The target is an IPExxxVDY family protein from a Cyclobacteriaceae bacterium, and its binding site poses a mixed problem. Greasy side chains, several of them phenylalanines, lie among many acids. A binder must cover the first group without leaving the charges of the second unanswered. The binder here is an antibody Fv, numbered sequentially along each chain, so the positions don't follow Kabat or a similar scheme.

All of this is computed, not measured: the structures are predicted, and each effect comes from comparing how a structure prediction model rates the interfaces.

Target sequence: MSKKKLEVEVGVEAAVIGVVSSLKDYKLAWKINQVFKIELILDEDLVISMANNTNVIVSNYCYQTDFLKINLIRNKGMDQTKATYLVPELPQIDFFMLITGEEFFMDVEEAVSKLKELEGVSFVQLIDISKLKSKDNFIF

Starting sequences: VH: QVQLVQSGAEVKKPGSSVKVSCKASGGTFSKYYISWVRQAPGQGLEWMGGILSIRGTTNYAQKFQGRVTITADESTSTAYMELSSLRSEDTAVYYCARGLRPGYSFYFAYWGRGTLVTVSS VL: DIQMTQSPSTLSASVGDRVTITCRASEGSLSPVAWYQQKPGKAPKLLIYKNKILQSGVPSRFSGSRSGTEFTLTISSLQPDDFATYYCQQRSNPSVTFGGGTKVEIK

In silico complex, binder last:
Amino acid sequence: MSKKKLEVEVGVEAAVIGVVSSLKDYKLAWKINQVFKIELILDEDLVISMANNTNVIVSNYCYQTDFLKINLIRNKGMDQTKATYLVPELPQIDFFMLITGEEFFMDVEEAVSKLKELEGVSFVQLIDISKLKSKDNFIF
Amino acid sequence: QVQLVQSGAEVKKPGSSVKVSCKASGGTFSKYYISWVRQAPGQGLEWMGGILSIRGTTNYAQKFQGRVTITADESTSTAYMELSSLRSEDTAVYYCARGLRPGYSFYFAYWGRGTLVTVSS
Amino acid sequence: DIQMTQSPSTLSASVGDRVTITCRASEGSLSPVAWYQQKPGKAPKLLIYKNKILQSGVPSRFSGSRSGTEFTLTISSLQPDDFATYYCQQRSNPSVTFGGGTKVEIK
Repeated sequence: MSKKKLEVEVGVEAAVIGVVSSLKDYKLAWKINQVFKIELILDEDLVISMANNTNVIVSNYCYQTDFLKINLIRNKGMDQTKATYLVPELPQIDFFMLITGEEFFMDVEEAVSKLKELEGVSFVQLIDISKLKSKDNFIF
Repeated sequence: QVQLVQSGAEVKKPGSSVKVSCKASGGTFSKYYISWVRQAPGQGLEWMGGILSIRGTTNYAQKFQGRVTITADESTSTAYMELSSLRSEDTAVYYCARGLRPGYSFYFAYWGRGTLVTVSS
Repeated sequence: DIQMTQSPSTLSASVGDRVTITCRASEGSLSPVAWYQQKPGKAPKLLIYKNKILQSGVPSRFSGSRSGTEFTLTISSLQPDDFATYYCQQRSNPSVTFGGGTKVEIK
């Protein structure tokens, strides 16, 4: 089974936006595509190795250009037998939007504002990655 | 120290081509995006395009697509901009510019002194 | 392409004045802007990137902000060295667009 590891290229920065929404992955991706004028496409699931020797498998939508990569990543793992999370300290967040690359393409404050306006999105928060115990799960 | 050293001024006839060079120092050449920006006399700044060698990426402003070719030679740390089918309105100062650092390609922190290209009969 | 309309095109001011220069994007954009200063016969100089971050060596009297499609450069107390032309710049993939410029002249 192929594993997809979340990677940040040398000389790029990352931003993480938390999104609370009951929308399905594909519906949220579609709404983001319409408003952001991008093309998030379902990609291979992300398999993240946790510090306790377990794996969390989450869905991943991706849009990539020469200078910008955007991922829409589900927080809750696919394991039906137990609750697993990409970011266990934030179980209330349904999705993360990860923006990597040249941040000048994406004004993160403006992105948060537009996400808050989407129908079916109840809460949006810019996440300070440096304060997360699980920050390595975004691998930067 | 980052330095961008451009080739000297040129006088060209309409219909010809010009190739301006930009030699960069300070850092690993291939990691930095090099842009070309021109400024006609008394006018504003106009981005023409640029190149990022490490990714093999070249971008062109739509206005110049088909007339401009941007290349780089990593062995000499030199970027080139060639503009063909020159017209009198192509008379301008042509600048090369480098991004602030990798991942900040379009914040032009370093500029050459400019190369005046005059197109006249 | 996003068009950047910069205003005013020319501004007369005295030393000590508060100066505000505005760029407006033609449509909603998720890209931040940069601001450049240019003096006659010289290459442009980067002042501000990512809307509000000052480039190294730029005096703190310069600041930048964004509200929706409107971007502002402010000089809190104009100094003699600040008489120059100012350009905003935004990226709209695959393009880079500069505003038309604002010439700040001595009153």

On the target, the greasy group includes Val35, Phe36, Phe67, Leu68, Phe104, Phe105 and Met106, and the acids include Glu9, Glu13, Asp66, Glu102, Glu103, Asp107, Glu109 and Glu110. In the starting model, VH Tyr33 and Phe106 both lie against the target's Phe67. VL Arg66 and Lys52 pair with target acids, and VL Leu30 and Pro32 cover part of the greasy surface. Each trial below is judged against the template, meaning the best design so far.

### Trial 1: VH S105R

Ser105 sits in CDR-H3 and hydrogen-bonds to the target's Glu102 twice over, through its backbone and through its side chain. S105R swaps this small residue for a long, positively charged one.

The mutation is inferior by the score, and the template stays. Arg105 has no reliably placed contact in the model. Its charge ought to suit Glu102, so the likelier problem is fitting so long a side chain where a serine was.

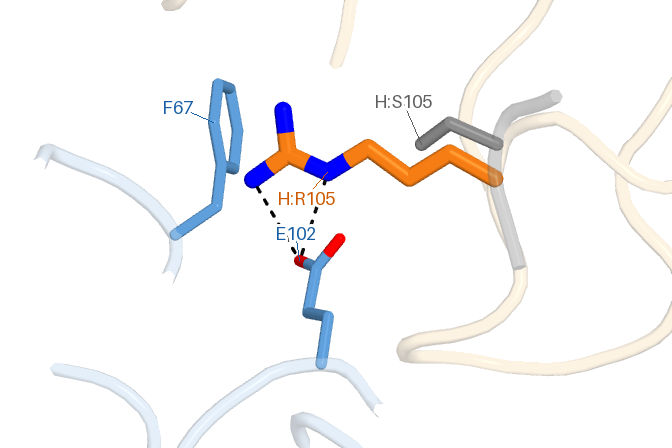
VH S105R in close-up, with the old side chain in gray, the new one in orange and the target's Phe67 and Glu102 in blue. Dashes in these pictures mark polar contacts in a single prediction; a bond that most other predictions lack is treated as absent in the text.

### Trial 2: VH P102N with VH S105A

Both mutations are in CDR-H3. Pro102 only grazes the target's Gly11, while Ser105 makes the two hydrogen bonds to Glu102 described above. Asparagine adds polarity at 102, and alanine removes the hydroxyl at 105.

The pair is predicted to be deleterious, so the template is unchanged. Neither new residue settles into a contact the model is sure of. Alanine's side chain can't hydrogen-bond, but with two changes made at once the loss can't be pinned on either.

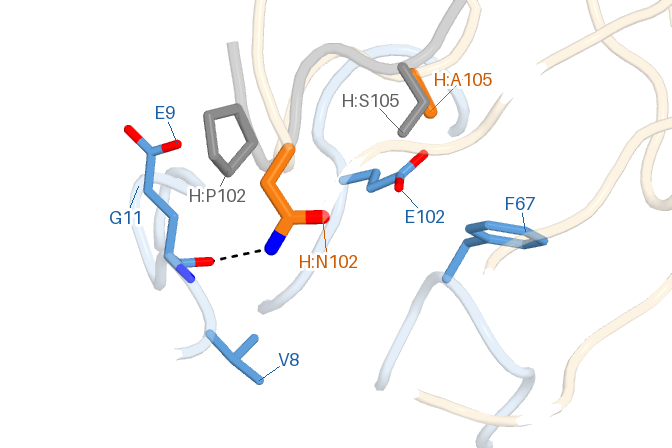
VH S105A and P102N in close-up, with the target's Val8, Glu9, Gly11, Phe67 and Glu102.

### Trial 3: VH S105G

Here Ser105 changes alone, to glycine, which has no side chain at all. The same two bonds to the target's Glu102 are at stake.

The result is neutral, and the template is kept. The backbone of Gly105 now hydrogen-bonds to the target's Glu103 instead, and VH Asn59 comes to rest on Phe67. The serine hydroxyl therefore doesn't look essential, perhaps because a backbone bond to a neighboring acid makes up for it.

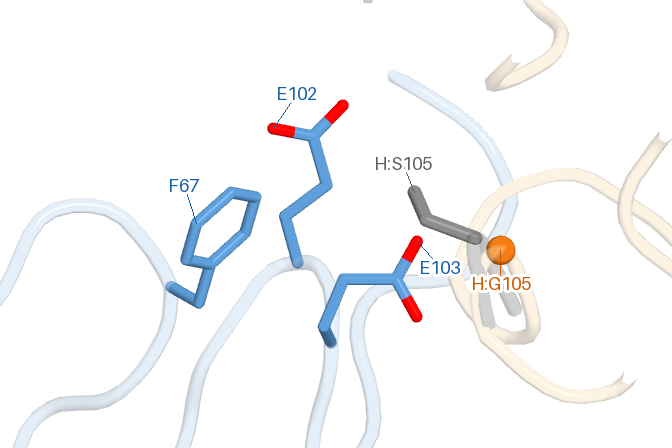
VH S105G in close-up, with the target's Phe67, Glu102 and Glu103.

### Trial 4: VL G28W

Gly28, in CDR-L1, has no steady contact with the target. G28W puts the largest natural side chain there.

Predicted affinity increases, and the mutation joins the template. Trp28 covers the target's Val35, Phe36, Glu110 and Lys114 and hydrogen-bonds to Glu110. There is a price: VL Leu30 loses its contacts with Glu110 and Lys114, and VH Arg55 loses a hydrogen bond to the backbone of Asp66. The likely gain is a broad aromatic surface over greasy residues that glycine left uncovered.

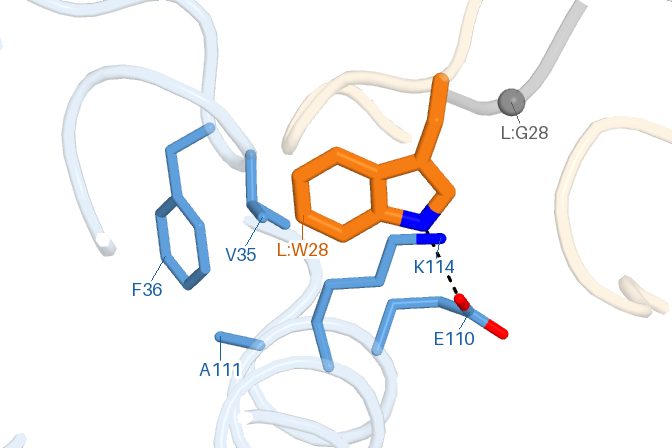
VL G28W in close-up, with the target's Val35, Phe36, Glu110, Ala111 and Lys114.

### Trial 5: VL W28M with VL K52H

W28M trades the new tryptophan, with all the contacts just described, for a slimmer greasy chain. K52H, in CDR-L2, replaces a lysine that forms a salt bridge with the target's Glu109.

The double mutant underperforms in silico by a wide margin, and the template stands. Neither Met28 nor His52 has a dependable contact. Methionine lacks the aromatic ring, and histidine is mostly uncharged at neutral pH, so either change could hurt; the trial doesn't separate them.

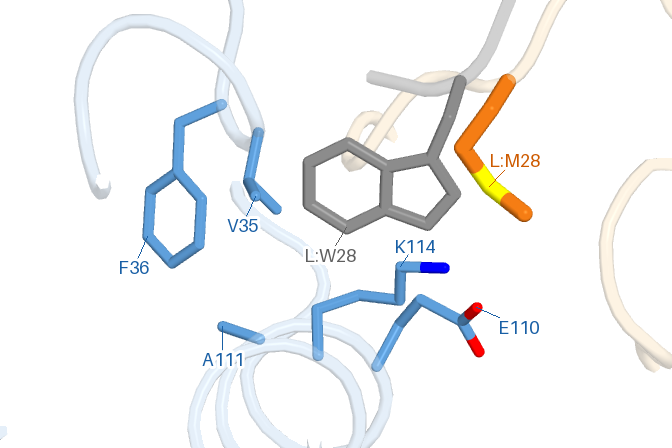
VL W28M in close-up, with the target's Val35, Phe36, Glu110, Ala111 and Lys114.

### Trial 6: VH P102R

Pro102 lightly touches the target's Val10 and Gly11. P102R offers a positive charge to an acidic neighborhood.

By the score nothing much changes, and the template is retained. Arg102 does form a salt bridge with the target's Glu9, as opposite charges would suggest. The contacts don't show why this brings no gain.

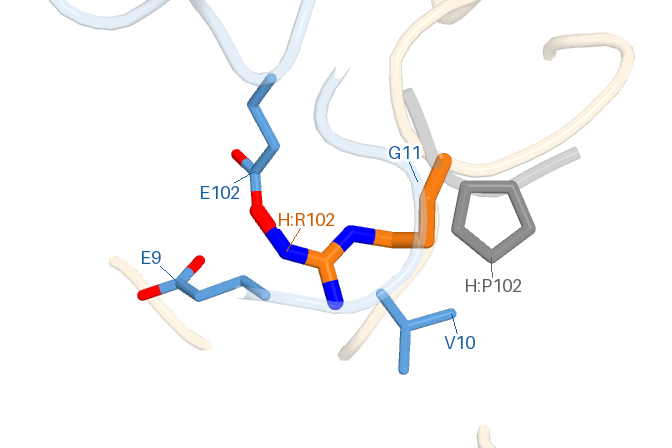
VH P102R in close-up, with the target's Glu9, Val10, Gly11 and Glu102.

### Trial 7: VL W28F

This trial tests position 28 alone. Trp28 lies on the target's Val35, Phe36, Glu110 and Lys114 and hydrogen-bonds to Glu110; phenylalanine keeps an aromatic ring but a smaller one.

The mutation is expected to reduce affinity, and tryptophan stays in the template. Phe28 still reaches Glu110 and Lys114 but loses Val35, Phe36 and the hydrogen bond. Nearby, VL Pro32 loses touch with Asp107, and VL Arg66 loses its salt bridge with Glu110. A plausible reason is that phenylalanine is smaller and has no polar group to offer Glu110.

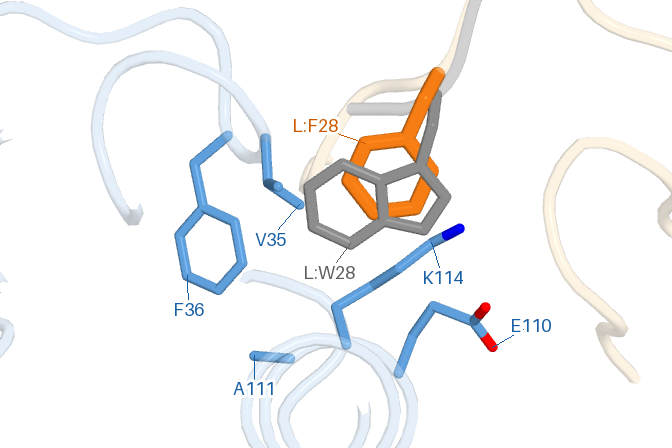
VL W28F in close-up, with the target's Val35, Phe36, Glu110, Ala111 and Lys114.

### Trial 8: VL S31F

Ser31, in CDR-L1, has no steady partner on the target. S31F adds a greasy ring close to the target's phenylalanines.

The score hardly moves, so the template is unchanged. Phe31 rests on the target's Phe105, and VH Arg55 gains a salt bridge with Glu9, while VL Leu30 loses Ala111. The new aromatic contact may simply be offset by small losses around it.

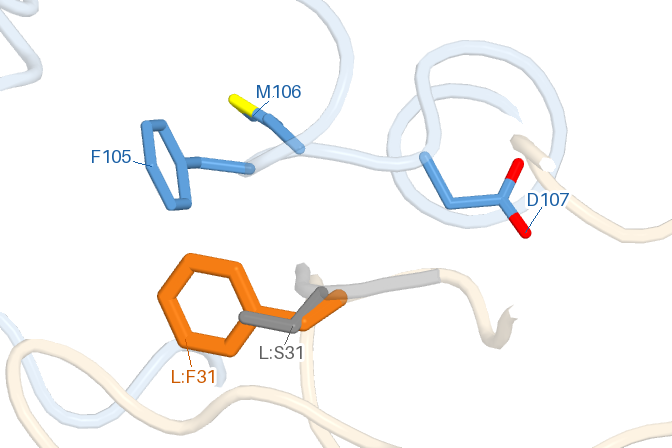
VL S31F in close-up, with the target's Phe105, Met106 and Asp107.

### Trial 9: VH F106H with VL W28E

F106H alters the CDR-H3 phenylalanine that lies on the target's Phe67. W28E replaces the tryptophan beside Val35, Phe36, Glu110 and Lys114 with an acid.

Together they are strongly deleterious by prediction, and the template remains. Neither His106 nor Glu28 is placed with any confidence. A negative charge near Glu110 should be unwelcome, and histidine is less greasy than phenylalanine, but the two effects can't be told apart.

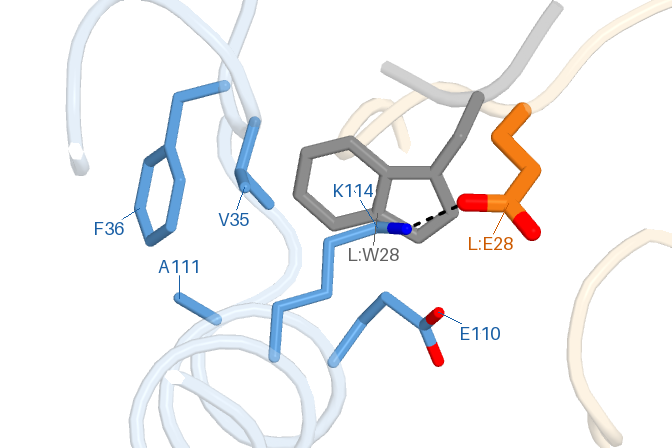
VL W28E in close-up, with the target's Val35, Phe36, Glu110, Ala111 and Lys114.

### Trial 10: VL N93G

Asn93, in CDR-L3, brushes the target's Thr65 and Phe67. N93G removes its side chain.

The mutation is predicted to be neutral and isn't carried forward. Gly93 has no steady contact, and VH Arg55 picks up a salt bridge with Glu9. Asparagine's touch was slight, so there was probably little to lose.

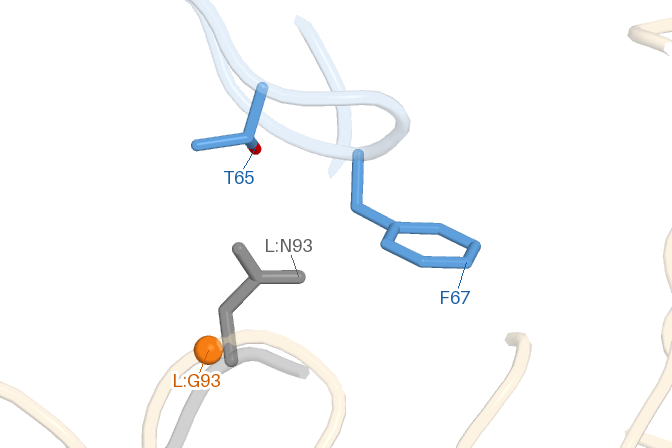
VL N93G in close-up, with the target's Thr65 and Phe67.

### Trial 11: VH I54Y with VL N93T

Ile54, in CDR-H2, makes no steady contact with the target, and Asn93 makes only the light ones just described. I54Y brings in an aromatic ring, N93T a small polar side chain.

The pair comes out level with the template, which stays. Tyr54 finds no steady partner either, and Thr93 only skims the target's Phe105. With so little contact before or after, a flat result is unsurprising.

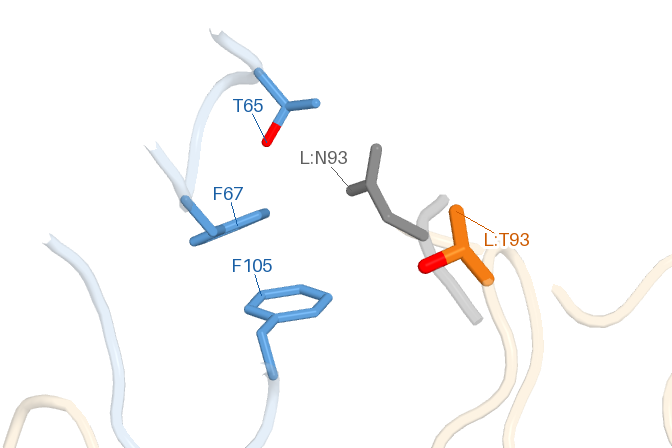
VL N93T in close-up, with the target's Thr65, Phe67 and Phe105.

### Trial 12: VL N93E

The same Asn93, near the target's Thr65 and Phe67, now becomes a negatively charged glutamate.

This mutation outperforms the template in silico and replaces it. Yet Glu93 shows only a faint contact with Thr65, and the contacts don't explain the gain.

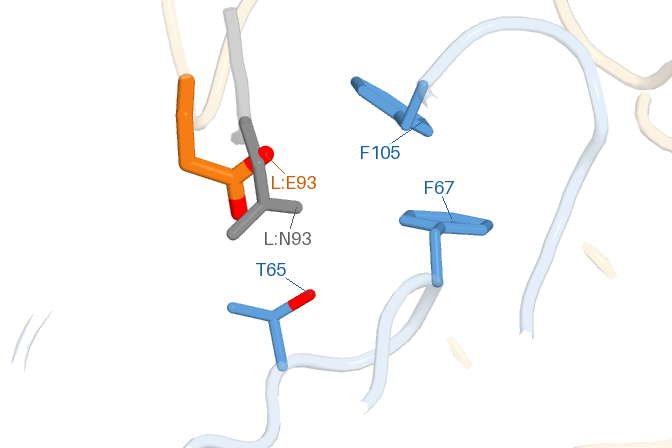
VL N93E in close-up, with the target's Thr65, Phe67 and Phe105.

### Trial 13: VH G103H

Gly103, in CDR-H3, shares a backbone-to-backbone hydrogen bond with the target's Glu103. G103H adds a polar ring.

The score calls it a tie, and the template keeps its glycine. His103 retains the backbone bond, hydrogen-bonds through its side chain to the backbone of Gly11, and lies against Gly11 and Val12. Why these extra contacts earn nothing isn't clear from the model.

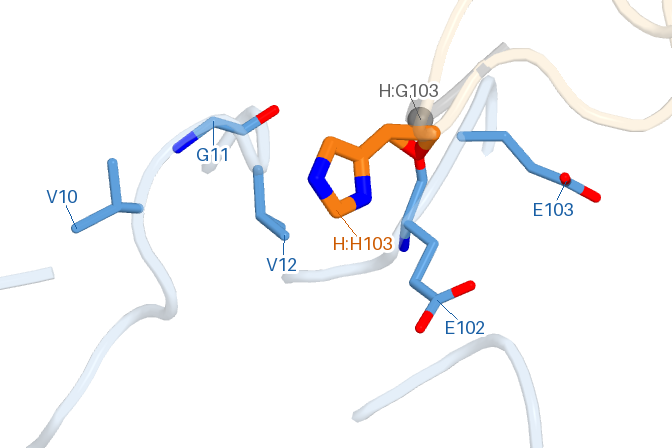
VH G103H in close-up, with the target's Val10, Gly11, Val12, Glu102 and Glu103.

### Trial 14: VL S31Y

Ser31 now lightly touches the target's Phe104, Phe105 and Asp107. S31Y supplies an aromatic ring with a hydroxyl.

No real difference is predicted, and the template holds. Tyr31 lies on Phe105, and VL Glu93 gains a hydrogen bond to Thr65. As with phenylalanine here, an added ring on Phe105 doesn't seem to be worth much by itself.

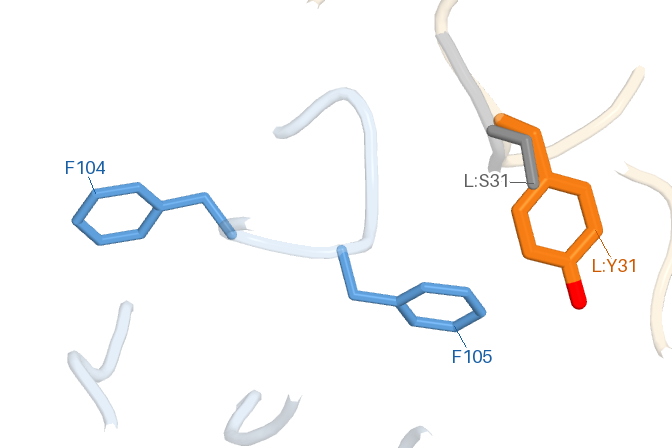
VL S31Y in close-up, with the target's Phe104 and Phe105.

### Trial 15: VH G103H with VL L30Y

G103H returns, this time with a partner. Leu30, in CDR-L1, lies on the target's Leu68, Phe105 and Ala111 and shares a backbone-to-backbone hydrogen bond with Asp107. L30Y makes it aromatic.

The pair is superior by the score, and both mutations enter the template. Tyr30 keeps the Asp107 bond and covers Phe36, Leu68, Phe105 and Met106. The side chain of His103 hydrogen-bonds to the backbone of Gly11 and Glu102. VH Arg55 forms a salt bridge with Glu102, VL Glu93 bonds to Thr65, and VH Ser105 gives up both bonds to Glu102. Since G103H alone was neutral on this same template, the gain probably needs L30Y, alone or in combination.

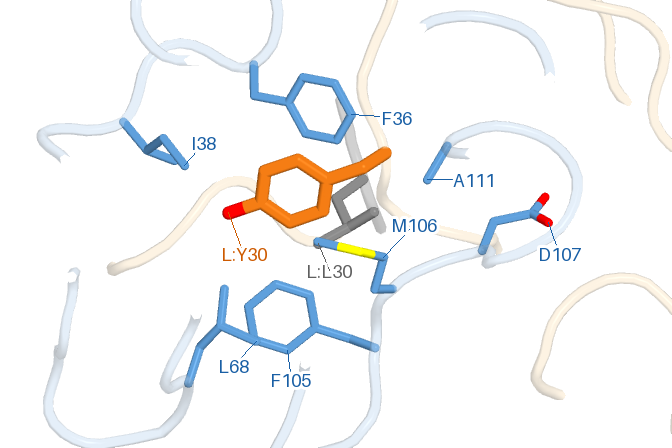
VL L30Y in close-up, with the target's Phe36, Ile38, Leu68, Phe105, Met106, Asp107 and Ala111.

### Trial 16: VH Y33F with VL Y30F

Each mutation removes one hydroxyl. VH Tyr33, in CDR-H1, lies on the target's Phe67; VL Tyr30 has the contacts just listed.

Predicted affinity drops sharply, and the template is kept. The whole pose shifts: VH Phe33 has no steady contact, and VL Phe30 stays on Phe36 but trades its other greasy contacts for Ile70 and Ala111. VH Arg55 loses Glu102, though VH Arg101 gains a salt bridge with Glu103. The lost hydroxyls may matter, but the trial can't say which one.

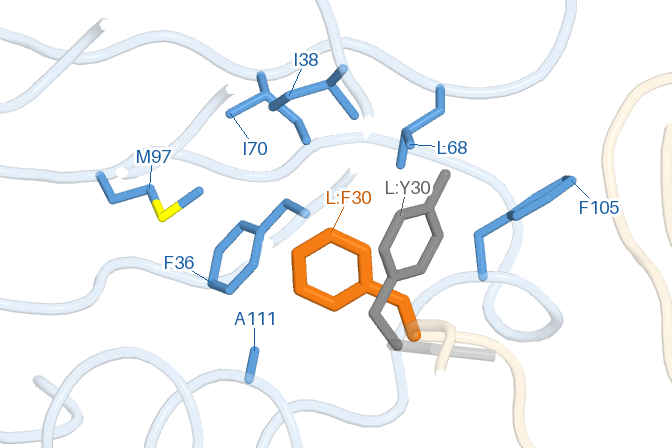
VL Y30F in close-up, with the target's Phe36, Ile38, Leu68, Ile70, Met97, Phe105 and Ala111.

### Trial 17: VL S31Y

S31Y is tried again, now beside Tyr30. Ser31 lightly touches the target's Phe105 and Asp107.

This time the mutation is inferior by the score, and serine stays. Tyr31 touches the same two residues no more firmly. VH His103 loses its hydrogen bond to the backbone of Glu102, and VH Arg55 no longer lies against that residue, though its salt bridge remains. A second bulky ring next to Tyr30 may disturb the arrangement.

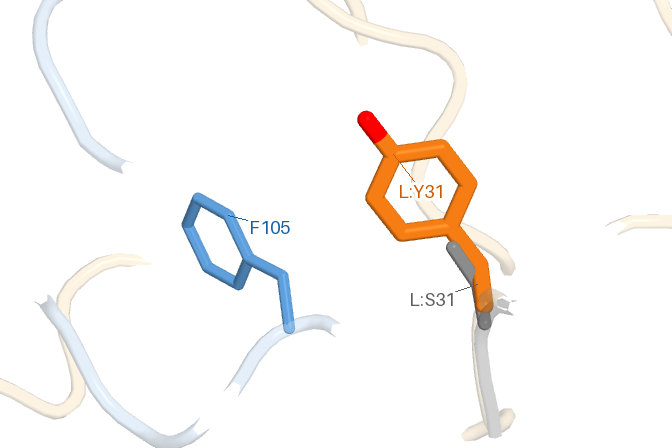
VL S31Y in close-up, with the target's Phe105.

### The final design

The best design is the template from trial 15, carrying VL G28W, N93E and L30Y with VH G103H. It is predicted to be far better than the start, with moderate confidence in its modelled interface.

Final sequences: VH: QVQLVQSGAEVKKPGSSVKVSCKASGGTFSKYYISWVRQAPGQGLEWMGGILSIRGTTNYAQKFQGRVTITADESTSTAYMELSSLRSEDTAVYYCARGLRPHYSFYFAYWGRGTLVTVSS VL: DIQMTQSPSTLSASVGDRVTITCRASEWSYSPVAWYQQKPGKAPKLLIYKNKILQSGVPSRFSGSRSGTEFTLTISSLQPDDFATYYCQQRSEPSVTFGGGTKVEIK

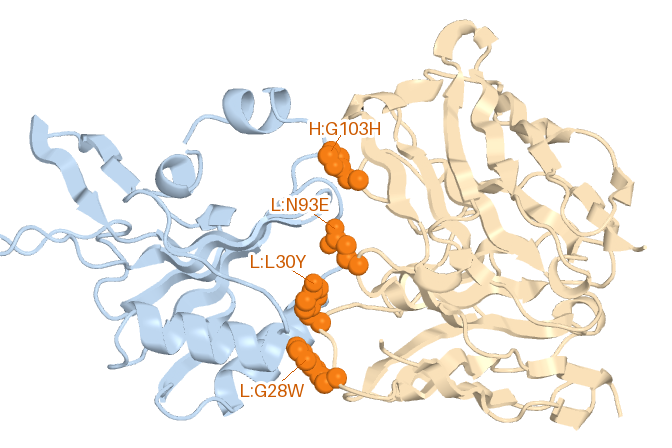
The whole final complex, with the target in pale blue, the binder in pale orange and the side chains that differ from the start as orange spheres.

### What this target wants from a binder

The predictions favor large aromatic side chains in CDR-L1. VL 28 is the clearest case: tryptophan beats glycine and phenylalanine in single changes, covering the target's Val35 and Phe36 while bonding to Glu110. Methionine and glutamate fared badly there too, though each came with a second mutation. At VL 30, tyrosine over Phe36, Leu68, Phe105 and Met106 looks favorable, with some doubt because it arrived alongside VH G103H. VL 31 is best left small, since rings there bring nothing or do harm.

On the VH side, Tyr33 and Phe106 both lie on the target's Phe67 and seem worth keeping, although each was changed only in a pair. VH 105 tolerates glycine but not arginine. VH 103 accepts histidine, without proof that it helps.

Positive charge has natural partners here: in the final model, VH Arg55 pairs with Glu102, VL Arg91 with Glu103 and VL Arg66 with Asp107. Still, a new salt bridge is no guarantee, as VH P102R showed. Nor is negative charge always unfavorable, since glutamate is the preferred residue at VL 93, for reasons the contacts leave open. What the predictions advise against is shrinking Trp28, or crowding the loop beside Tyr30.